The target was an anti-sigma factor antagonist from Gammaproteobacteria.

Target sequence: MGFSNRQEADKTVVEIGEARLDASQATPFRDYMFDLINQGQTQLVVDLSQVNFMDSSGLGAIVSVLKQLGDKGAVELASPQKAVNDLFDLTCMDQIFTIHPSVDQALSGKPH

Starting nanobody (VHH) sequence: QVQLQESGGGLVQAGGSLRLSCTTSGFTGDEYIVSWFRQAPGEEREFVGRIFLIRSTTRYADSVKGRFTISRDNAKNTFYLQMNSLKTEDTAVYYCAALDLLTLQEYWGQGTQVTVSS

Modelled complex:
């Protein structure tokens, strides 16, 4: 049911409570993340555990967050399901994002 | 329409260097991945390296790391593959390709032959 966030140590964990990150959710998600960045939250972890589908619109929204952050912070991805991982493999997203198998691993502070 | 054209292929001795060019047109932003692939006769196409336009981040296949470098010249809309310390197993047709991350559409050049003689 939409988006939520919480602070965990020095990171903001953003939960996507939608099963699909597609054209209907891409802009709302981007705007949500931009608002967090504008509020000074620049160490972000996106929890994808509830997302079972993503298309190019969803991918574009995530890429837009990276562009907005520039060198001011980091956005990392966590807990992608298989279909989302397959899209990430196709588009080689692991070359520009750190992708963790779980939120807990993302919060450990260890590079993967 | 996105278009790519490779050039700069040719014959070079092992240990030599060659620079390939990929001239592009039709890019509408920085949401593209530009990749180099190669294909030797009778073999499947092999990934060589790529550049993500968003942050100019590069990645290379293990077989070419340290020897090949991708760069870009935005004024000329051109990507380069600098190939150093060439080996006979680098002989192939080299292709540049682009992936549009917003549409997932792929675009391919026609290829340029690189031949490395011993």
């Amino acid at each position: 049911m939409g988006f939520s966030n919480r602070q965990e140590a020095d990171k903001t964990v953003v939960e996507i409570g939608e099963a699909r990150l597609d054209a209907s959710q891409a802009t709302p998600f981007r705007d949500y993340m931009f608002d967090l960045i504008n509020q000074g939250q620049t160490q972000l972890v996106v929890d994808l555990s509830q997302v079972n589908f993503m298309d190019s619109s969803g991918l574009g929204a995530i890429v837009s967050v990276l562009k907005q952050l520039g060198d001011k912070g980091a956005v990392e991805l966590a807990s992608p399901q298989k279909a989302v991982n397959d899209l990430f493999d196709l588009t080689c997203m692991d070359q520009i994002f750190t992708i963790h198998p779980s939120v807990d691993q993302a919060l450990s502070g260890k590079p993967h | 329409q996105v278009q790519l054209q490779e050039s700069g292929g040719g014959l070079v001795q092992a240990g030599g260097s060659l620079r390939l060019s990929c001239t592009t047109s039709g890019f509408t932003g920085d949401e593209y991945i530009v990749s180099w692939f190669r294909q030797a006769p009778g073999e499947e196409r092999e990934f060589v390296g790529r550049i993500f336009l968003i942050r100019s981040t590069t990645r290379y296949a293990d077989s070419v790391k340290g020897r090949f470098t991708i760069s870009r010249d935005n004024a000329k809309n051109t990507f380069y593959l600098q190939m150093n310390s060439l080996k006979t197993e680098d002989t192939a047709v080299y292709y540049c390709a682009a992936l549009d991350l917003l549409t997932l559409q792929e675009y391919w050049g026609q290829g340029t032959q690189v031949t490395v003689s011993s």

All structures and effects on binding described here were computed, and none was measured.

The first mutant combined I54Q in the binder's CDR2 with T103N in its CDR3 (numbered sequentially along the chain) and was predicted to impair binding relative to its parent, the starting design. Both mutations introduced polar amides, but neither design could be placed reliably on the target, so contacts offered no explanation.

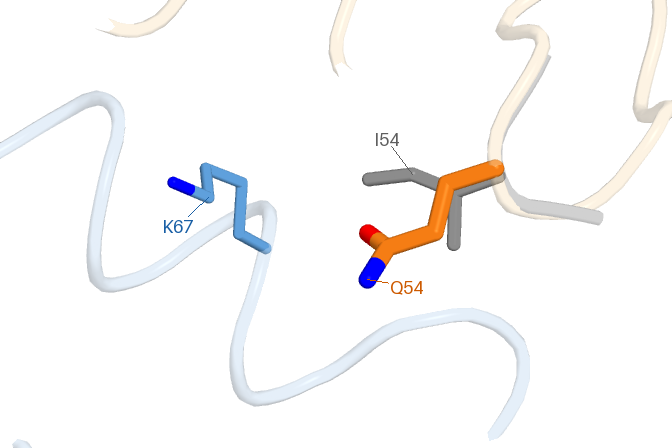
I54Q is shown near target Lys67, with the parent laid onto the mutant's pose, the old side chain in gray, the new one in orange and target residues in blue. These views use one predicted model apiece and draw its polar contacts as dashes; the text goes by what most predictions agree on, which may be fewer bonds.

Pairing R50Q with I54V, both in CDR2, was expected to reduce affinity. One mutation removed a positive charge and the other a methyl group. The binding geometry remained uncertain, and their effects could not be separated.

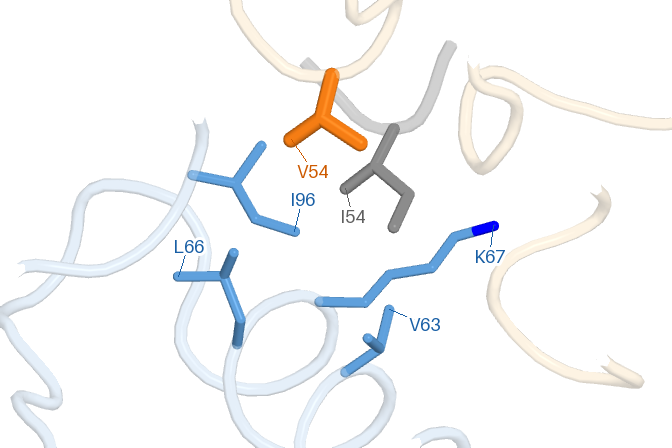
I54V is shown with target Val63, Leu66, Lys67 and Ile96.

A mutant carrying D30I in CDR1 and L101S in CDR3 was inferior by the score. It exchanged an acid for a hydrophobic residue in one loop and a leucine for a small polar residue in the other, and either change could have been responsible.

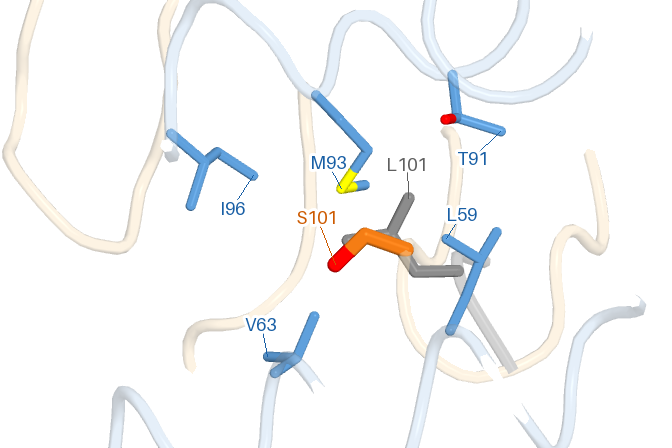
L101S is shown among target Leu59, Val63, Thr91, Met93 and Ile96.

With I54P and L101Y together, the nanobody was less likely to bind, by the model. Proline restricts the backbone and tyrosine adds aromatic bulk, but no dependable structure showed which mattered.

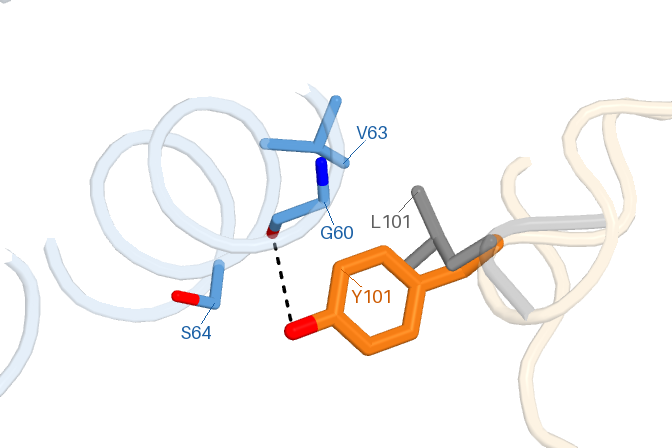
L101Y is shown near target Gly60, Val63 and Ser64, with the parent laid onto the mutant's pose.

R50Y alone was predicted to impair binding. Its contacts were unresolved, although the result suggested that an aromatic ring was a poor substitute for the flexible, charged arginine in this part of CDR2.

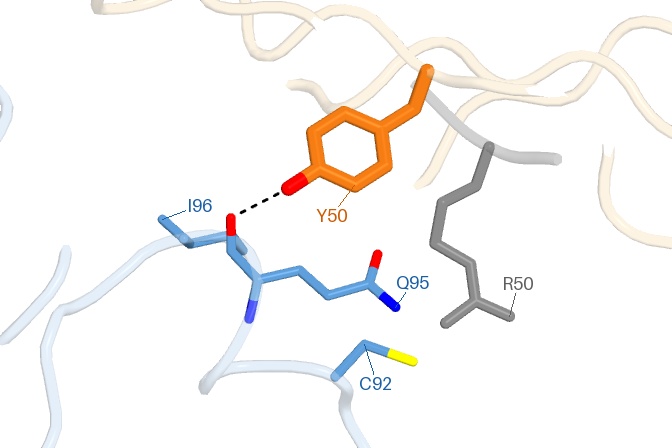
R50Y is shown with target Cys92, Gln95 and Ile96.

The CDR2 mutation R59K left predicted binding about the same. Lysine preserved the positive charge and much of the reach of arginine, which may explain the tolerance. The parent was retained.

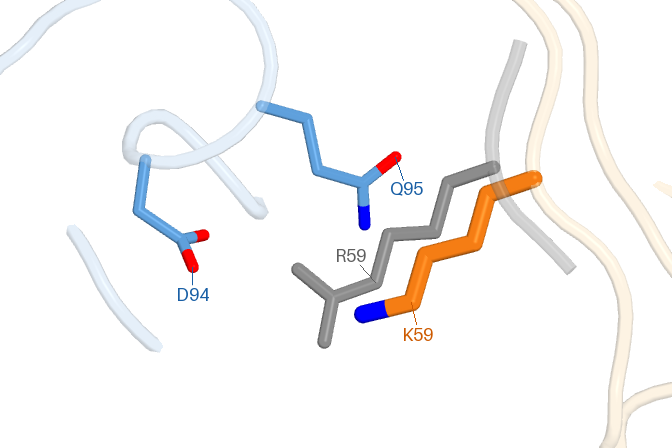
R59K is shown beside target Asp94 and Gln95.

R55G, in the same loop, also made little difference to expected affinity and was not kept. Because it removed the whole side chain, binder Arg55 seemed to offer little net benefit in this parent.

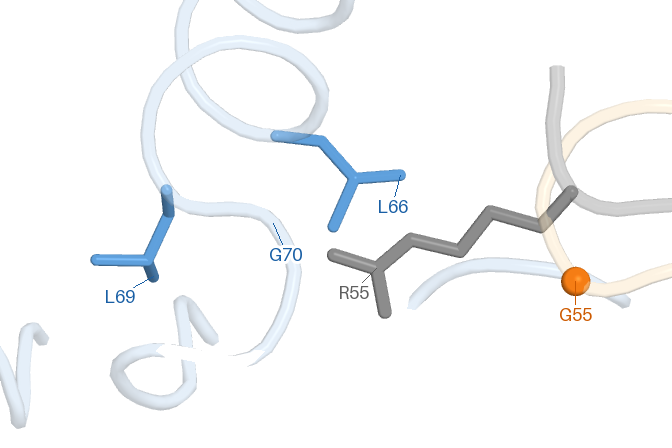
R55G is shown with target Leu66, Leu69 and Gly70.

The F52N mutant was inferior to the parent by the score. A small amide replaced a large hydrophobic ring in CDR2, hinting that size or nonpolar surface mattered there, though the complex was too uncertain to identify a partner.

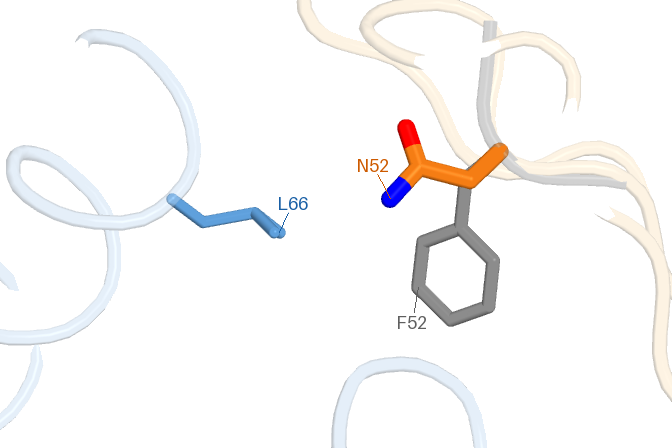
F52N is shown near target Leu66, with the parent laid onto the mutant's pose.

Combining D30Y and F52Y was expected to reduce affinity. Binder position 52 kept its ring and gained a hydroxyl, while position 30 lost its charge and grew larger. Without trustworthy contacts or the single mutants, neither could be blamed.

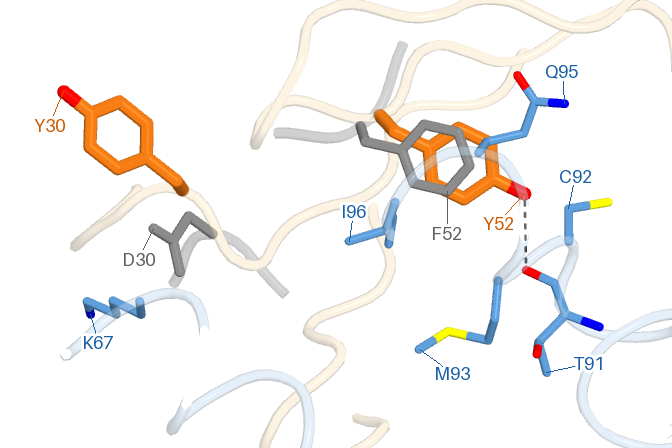
F52Y and D30Y are shown with target Lys67, Thr91, Cys92, Met93, Gln95 and Ile96.

T57V, in CDR2, was predicted to improve binding, and this mutant became the parent. The nanobody now took up a credible position on the target, with its Val57 against target Ile96. Valine has nearly the shape of threonine but carries a methyl in place of the hydroxyl, so it probably made a better neighbor for this hydrophobic helix residue without needing more room.

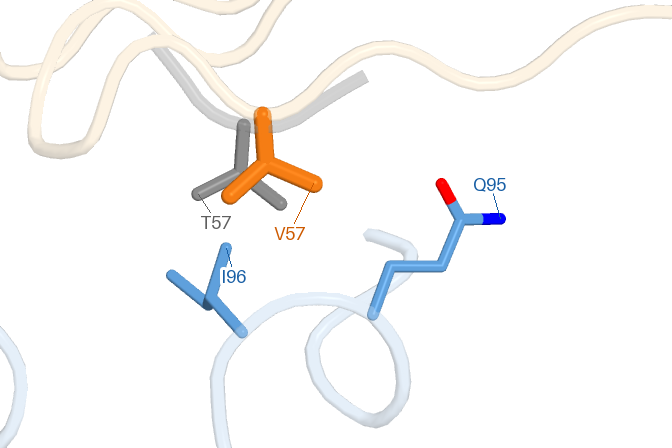
T57V is shown beside target Gln95 and Ile96.

In the new parent, F52I made binding less likely, by the model. Binder Phe52 had rested against target Cys92, Gln95 and Ile96, where a loop meets a helix, whereas the mutant could not be positioned with confidence. Isoleucine is also hydrophobic, so the breadth or flatness of the ring appeared to matter.

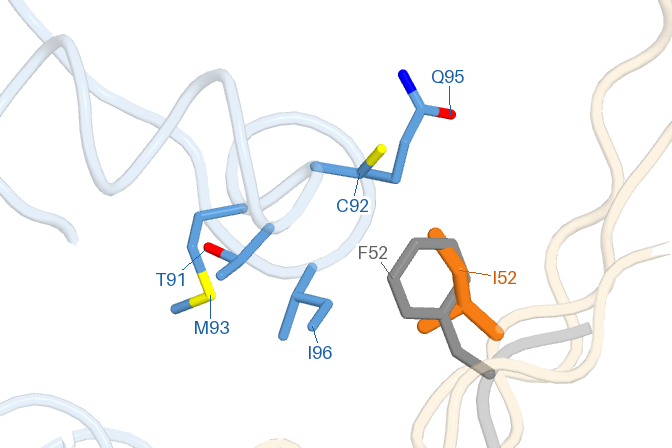
F52I is shown with target Thr91, Cys92, Met93, Gln95 and Ile96.

F52N, this time alongside Val57, was predicted to impair binding severely. The ring's contacts with target Cys92, Gln95 and Ile96 gave way to an ill-defined complex. Asparagine sacrifices both size and hydrophobicity, which may be why it cost more than isoleucine.

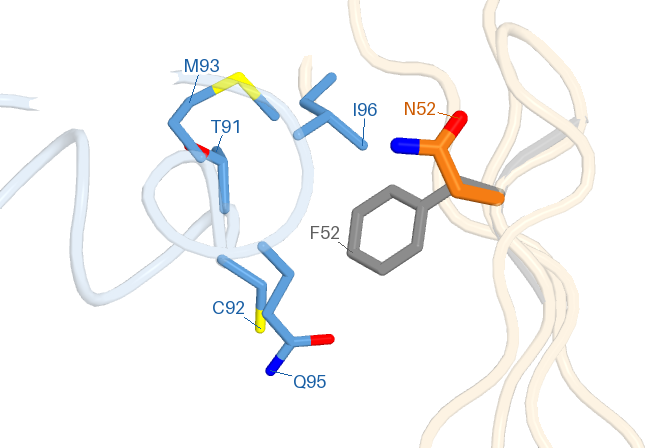
F52N is shown with target Thr91, Cys92, Met93, Gln95 and Ile96, with the mutant laid onto the parent's pose.

Expected affinity fell with F52V. This mutant also lacked a reliable binding mode, and its short, branched side chain presumably could not cover the target surface that phenylalanine had spanned.

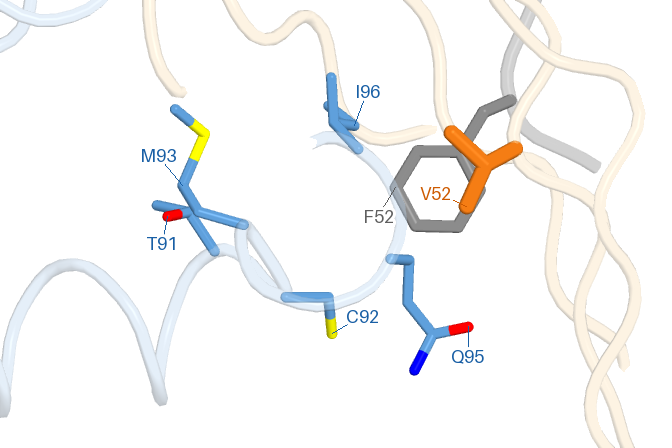
F52V is shown among target Thr91, Cys92, Met93, Gln95 and Ile96.

The CDR1 mutant E31D was about level with the parent by the score. Binder Glu31 had formed a salt bridge with target Lys67, and Asp31 maintained it while also lying against the lysine. Either acid therefore seemed adequate, and Glu31 was retained.

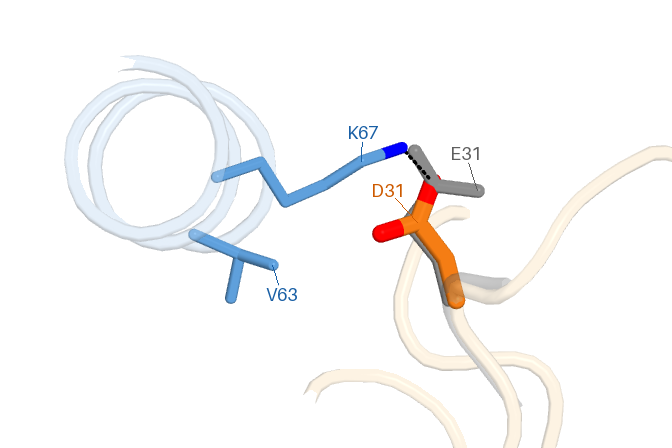
E31D is shown near target Val63 and Lys67.

R50M was expected to reduce affinity. Binder Arg50 had only grazed target Cys92 and Gln95, yet with methionine the placement of the nanobody became uncertain. Such slight contacts did not explain the loss, although the earlier tyrosine mutant and the glutamine-containing pair were also consistent with a preference for arginine's charge or hydrogen-bonding geometry.

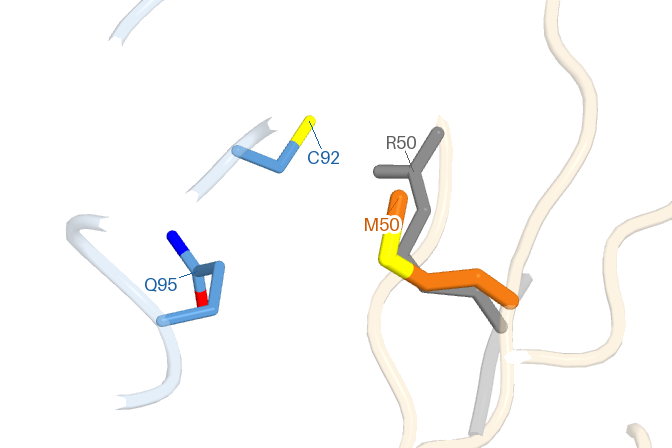
R50M is shown beside target Cys92 and Gln95.

L104Y, in CDR3, yielded a nanobody that the model rated less likely to bind. Binder Leu104 had contacted target Ser56, while no partner could be assigned reliably to the tyrosine. The larger, more rigid side chain may have been hard to accommodate.

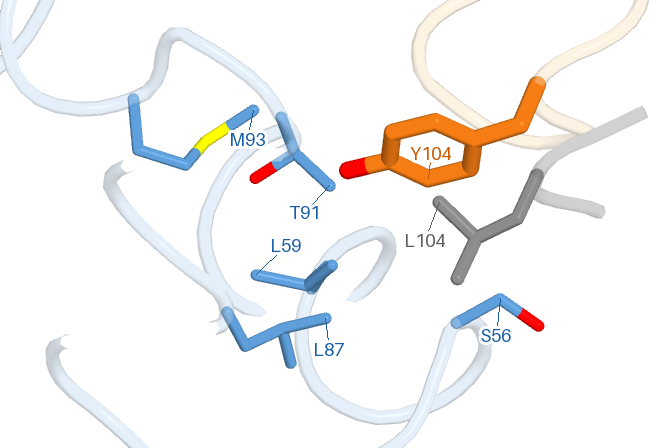
L104Y is shown with target Ser56, Leu59, Leu87, Thr91 and Met93.

Together, I54V and L101Y were predicted to improve binding greatly, and both were carried forward with T57V. Binder Ile54 had lain against target Leu66 and Lys67, whereas Val54 met Val63 and Lys67. Binder Leu101 had touched target Thr91 and Met93, and Tyr101 kept those partners while extending to Leu59 and Val63. Elsewhere, binder Leu104 moved from target Ser56 to Leu90, binder Leu102 lost contact with target Gly60, and binder Arg55 lost a hydrogen bond to the backbone of target Gly70.

The tyrosine ring plausibly bridged nonpolar surfaces on neighboring helices, with the smaller valine fitting beside it, but neither mutation was tested alone. Each had appeared in an inferior mutant, I54V with R50Q and L101Y with I54P, so their effects probably depended on the accompanying mutation or on Val57.

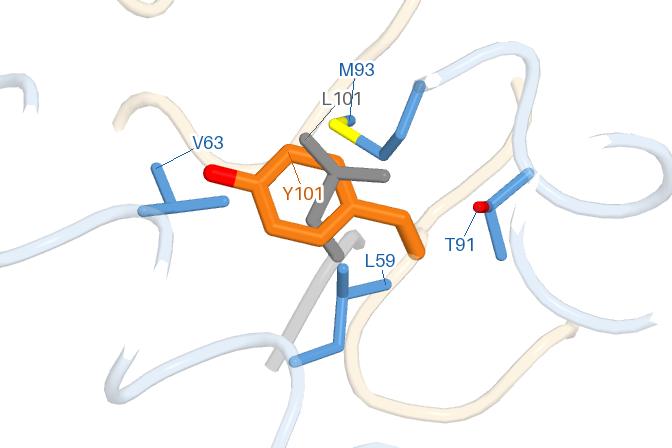
L101Y is shown among target Leu59, Val63, Thr91 and Met93.

When F52V was made in this parent, the mutant was inferior by the score. Valine still reached target Gln95 and Ile96 but lost the contact that phenylalanine had made with Cys92. Binder Ile33 came against target Thr91 and Cys92, and binder Arg50 against Gln95. However, binder Arg59 lost its hydrogen bond to the target Gln95 backbone, and binder Leu99 parted from target Thr91. The new contacts apparently did not make up for the missing ring.

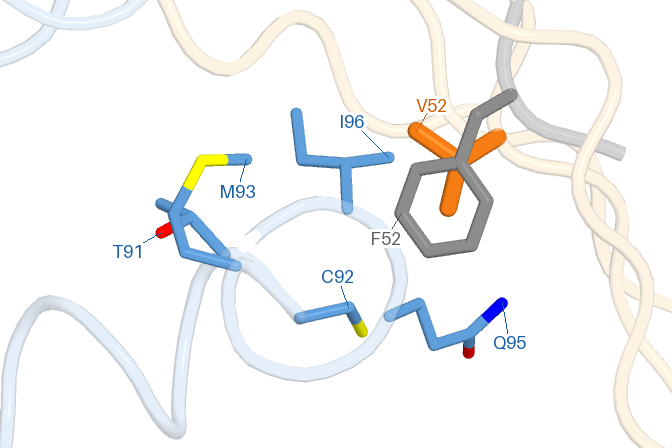
F52V is shown with target Thr91, Cys92, Met93, Gln95 and Ile96.

R55M was expected to enhance affinity and was kept. In the parent, binder Arg55 leaned on target Leu66, and Met55 held that contact while adding Gly70 in the adjoining loop. A flexible, uncharged side chain probably suited this nonpolar patch, and it also removed a positive charge near target Lys67. This reading agreed with the neutral result for R55G, since glycine had removed the charge without supplying any packing surface.

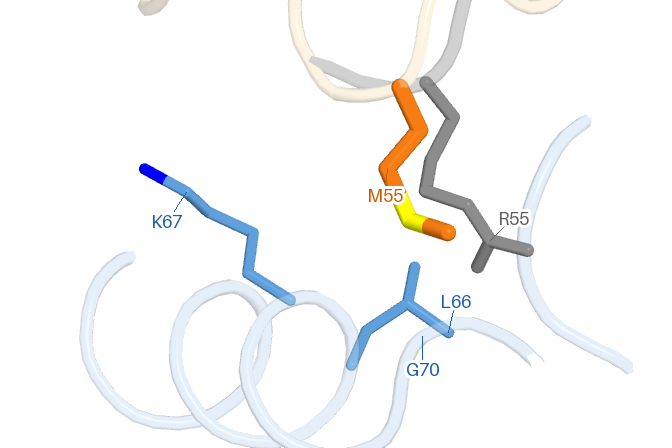
R55M is shown near target Leu66, Lys67 and Gly70.

The best design overall carried I54V, R55M, T57V and L101Y. It was far superior to the starting nanobody by the score, and its interface was predicted with moderate confidence.

Final nanobody sequence: QVQLQESGGGLVQAGGSLRLSCTTSGFTGDEYIVSWFRQAPGEEREFVGRIFLVMSVTRYADSVKGRFTISRDNAKNTFYLQMNSLKTEDTAVYYCAALDYLTLQEYWGQGTQVTVSS

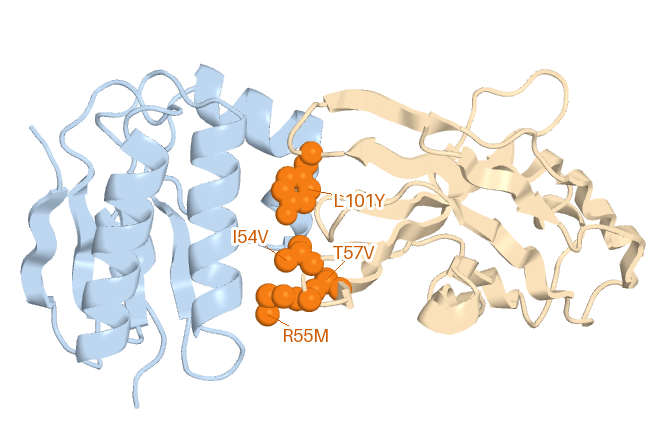
The whole final complex is shown with the target in pale blue, the binder in pale orange and the side chains that differ from the start as orange spheres.

Taken together, the predictions favored a binder that covered the target's largely helical, hydrophobic site with nonpolar side chains from CDR2 and CDR3. In CDR2, single mutants supported phenylalanine at position 52 against target Cys92, Gln95 and Ile96, valine at 57 against Ile96, and methionine at 55 against Leu66 and Gly70. A compact valine at 54, beside target Val63 and Lys67, and a tyrosine at 101, across Val63, Thr91 and Met93, were favored as a pair. Binder Leu99, Leu102 and Leu104 completed the final surface against target Thr91, Ser56 and Leu90, respectively, with the Leu102 backbone also hydrogen bonding to Ser56.

Polar contacts accompanied this packing in the modelled complex. An acidic CDR1 residue, Asp30 in the final design, paired with target Lys67, while binder Arg50 hydrogen bonded to target Gln95 and binder Arg59 to its backbone. Earlier parents tolerated charge-preserving swaps at binder positions 31 and 59. The predictions argued against smaller aliphatic or polar residues at 52, replacement of the arginine at 50 and a bulky tyrosine at 104. Glutamine or proline at 54, serine at 101, asparagine at 103, tyrosine at 52 and loss of the acid at 30 were disfavored only within double mutants, so the case for avoiding each was less certain.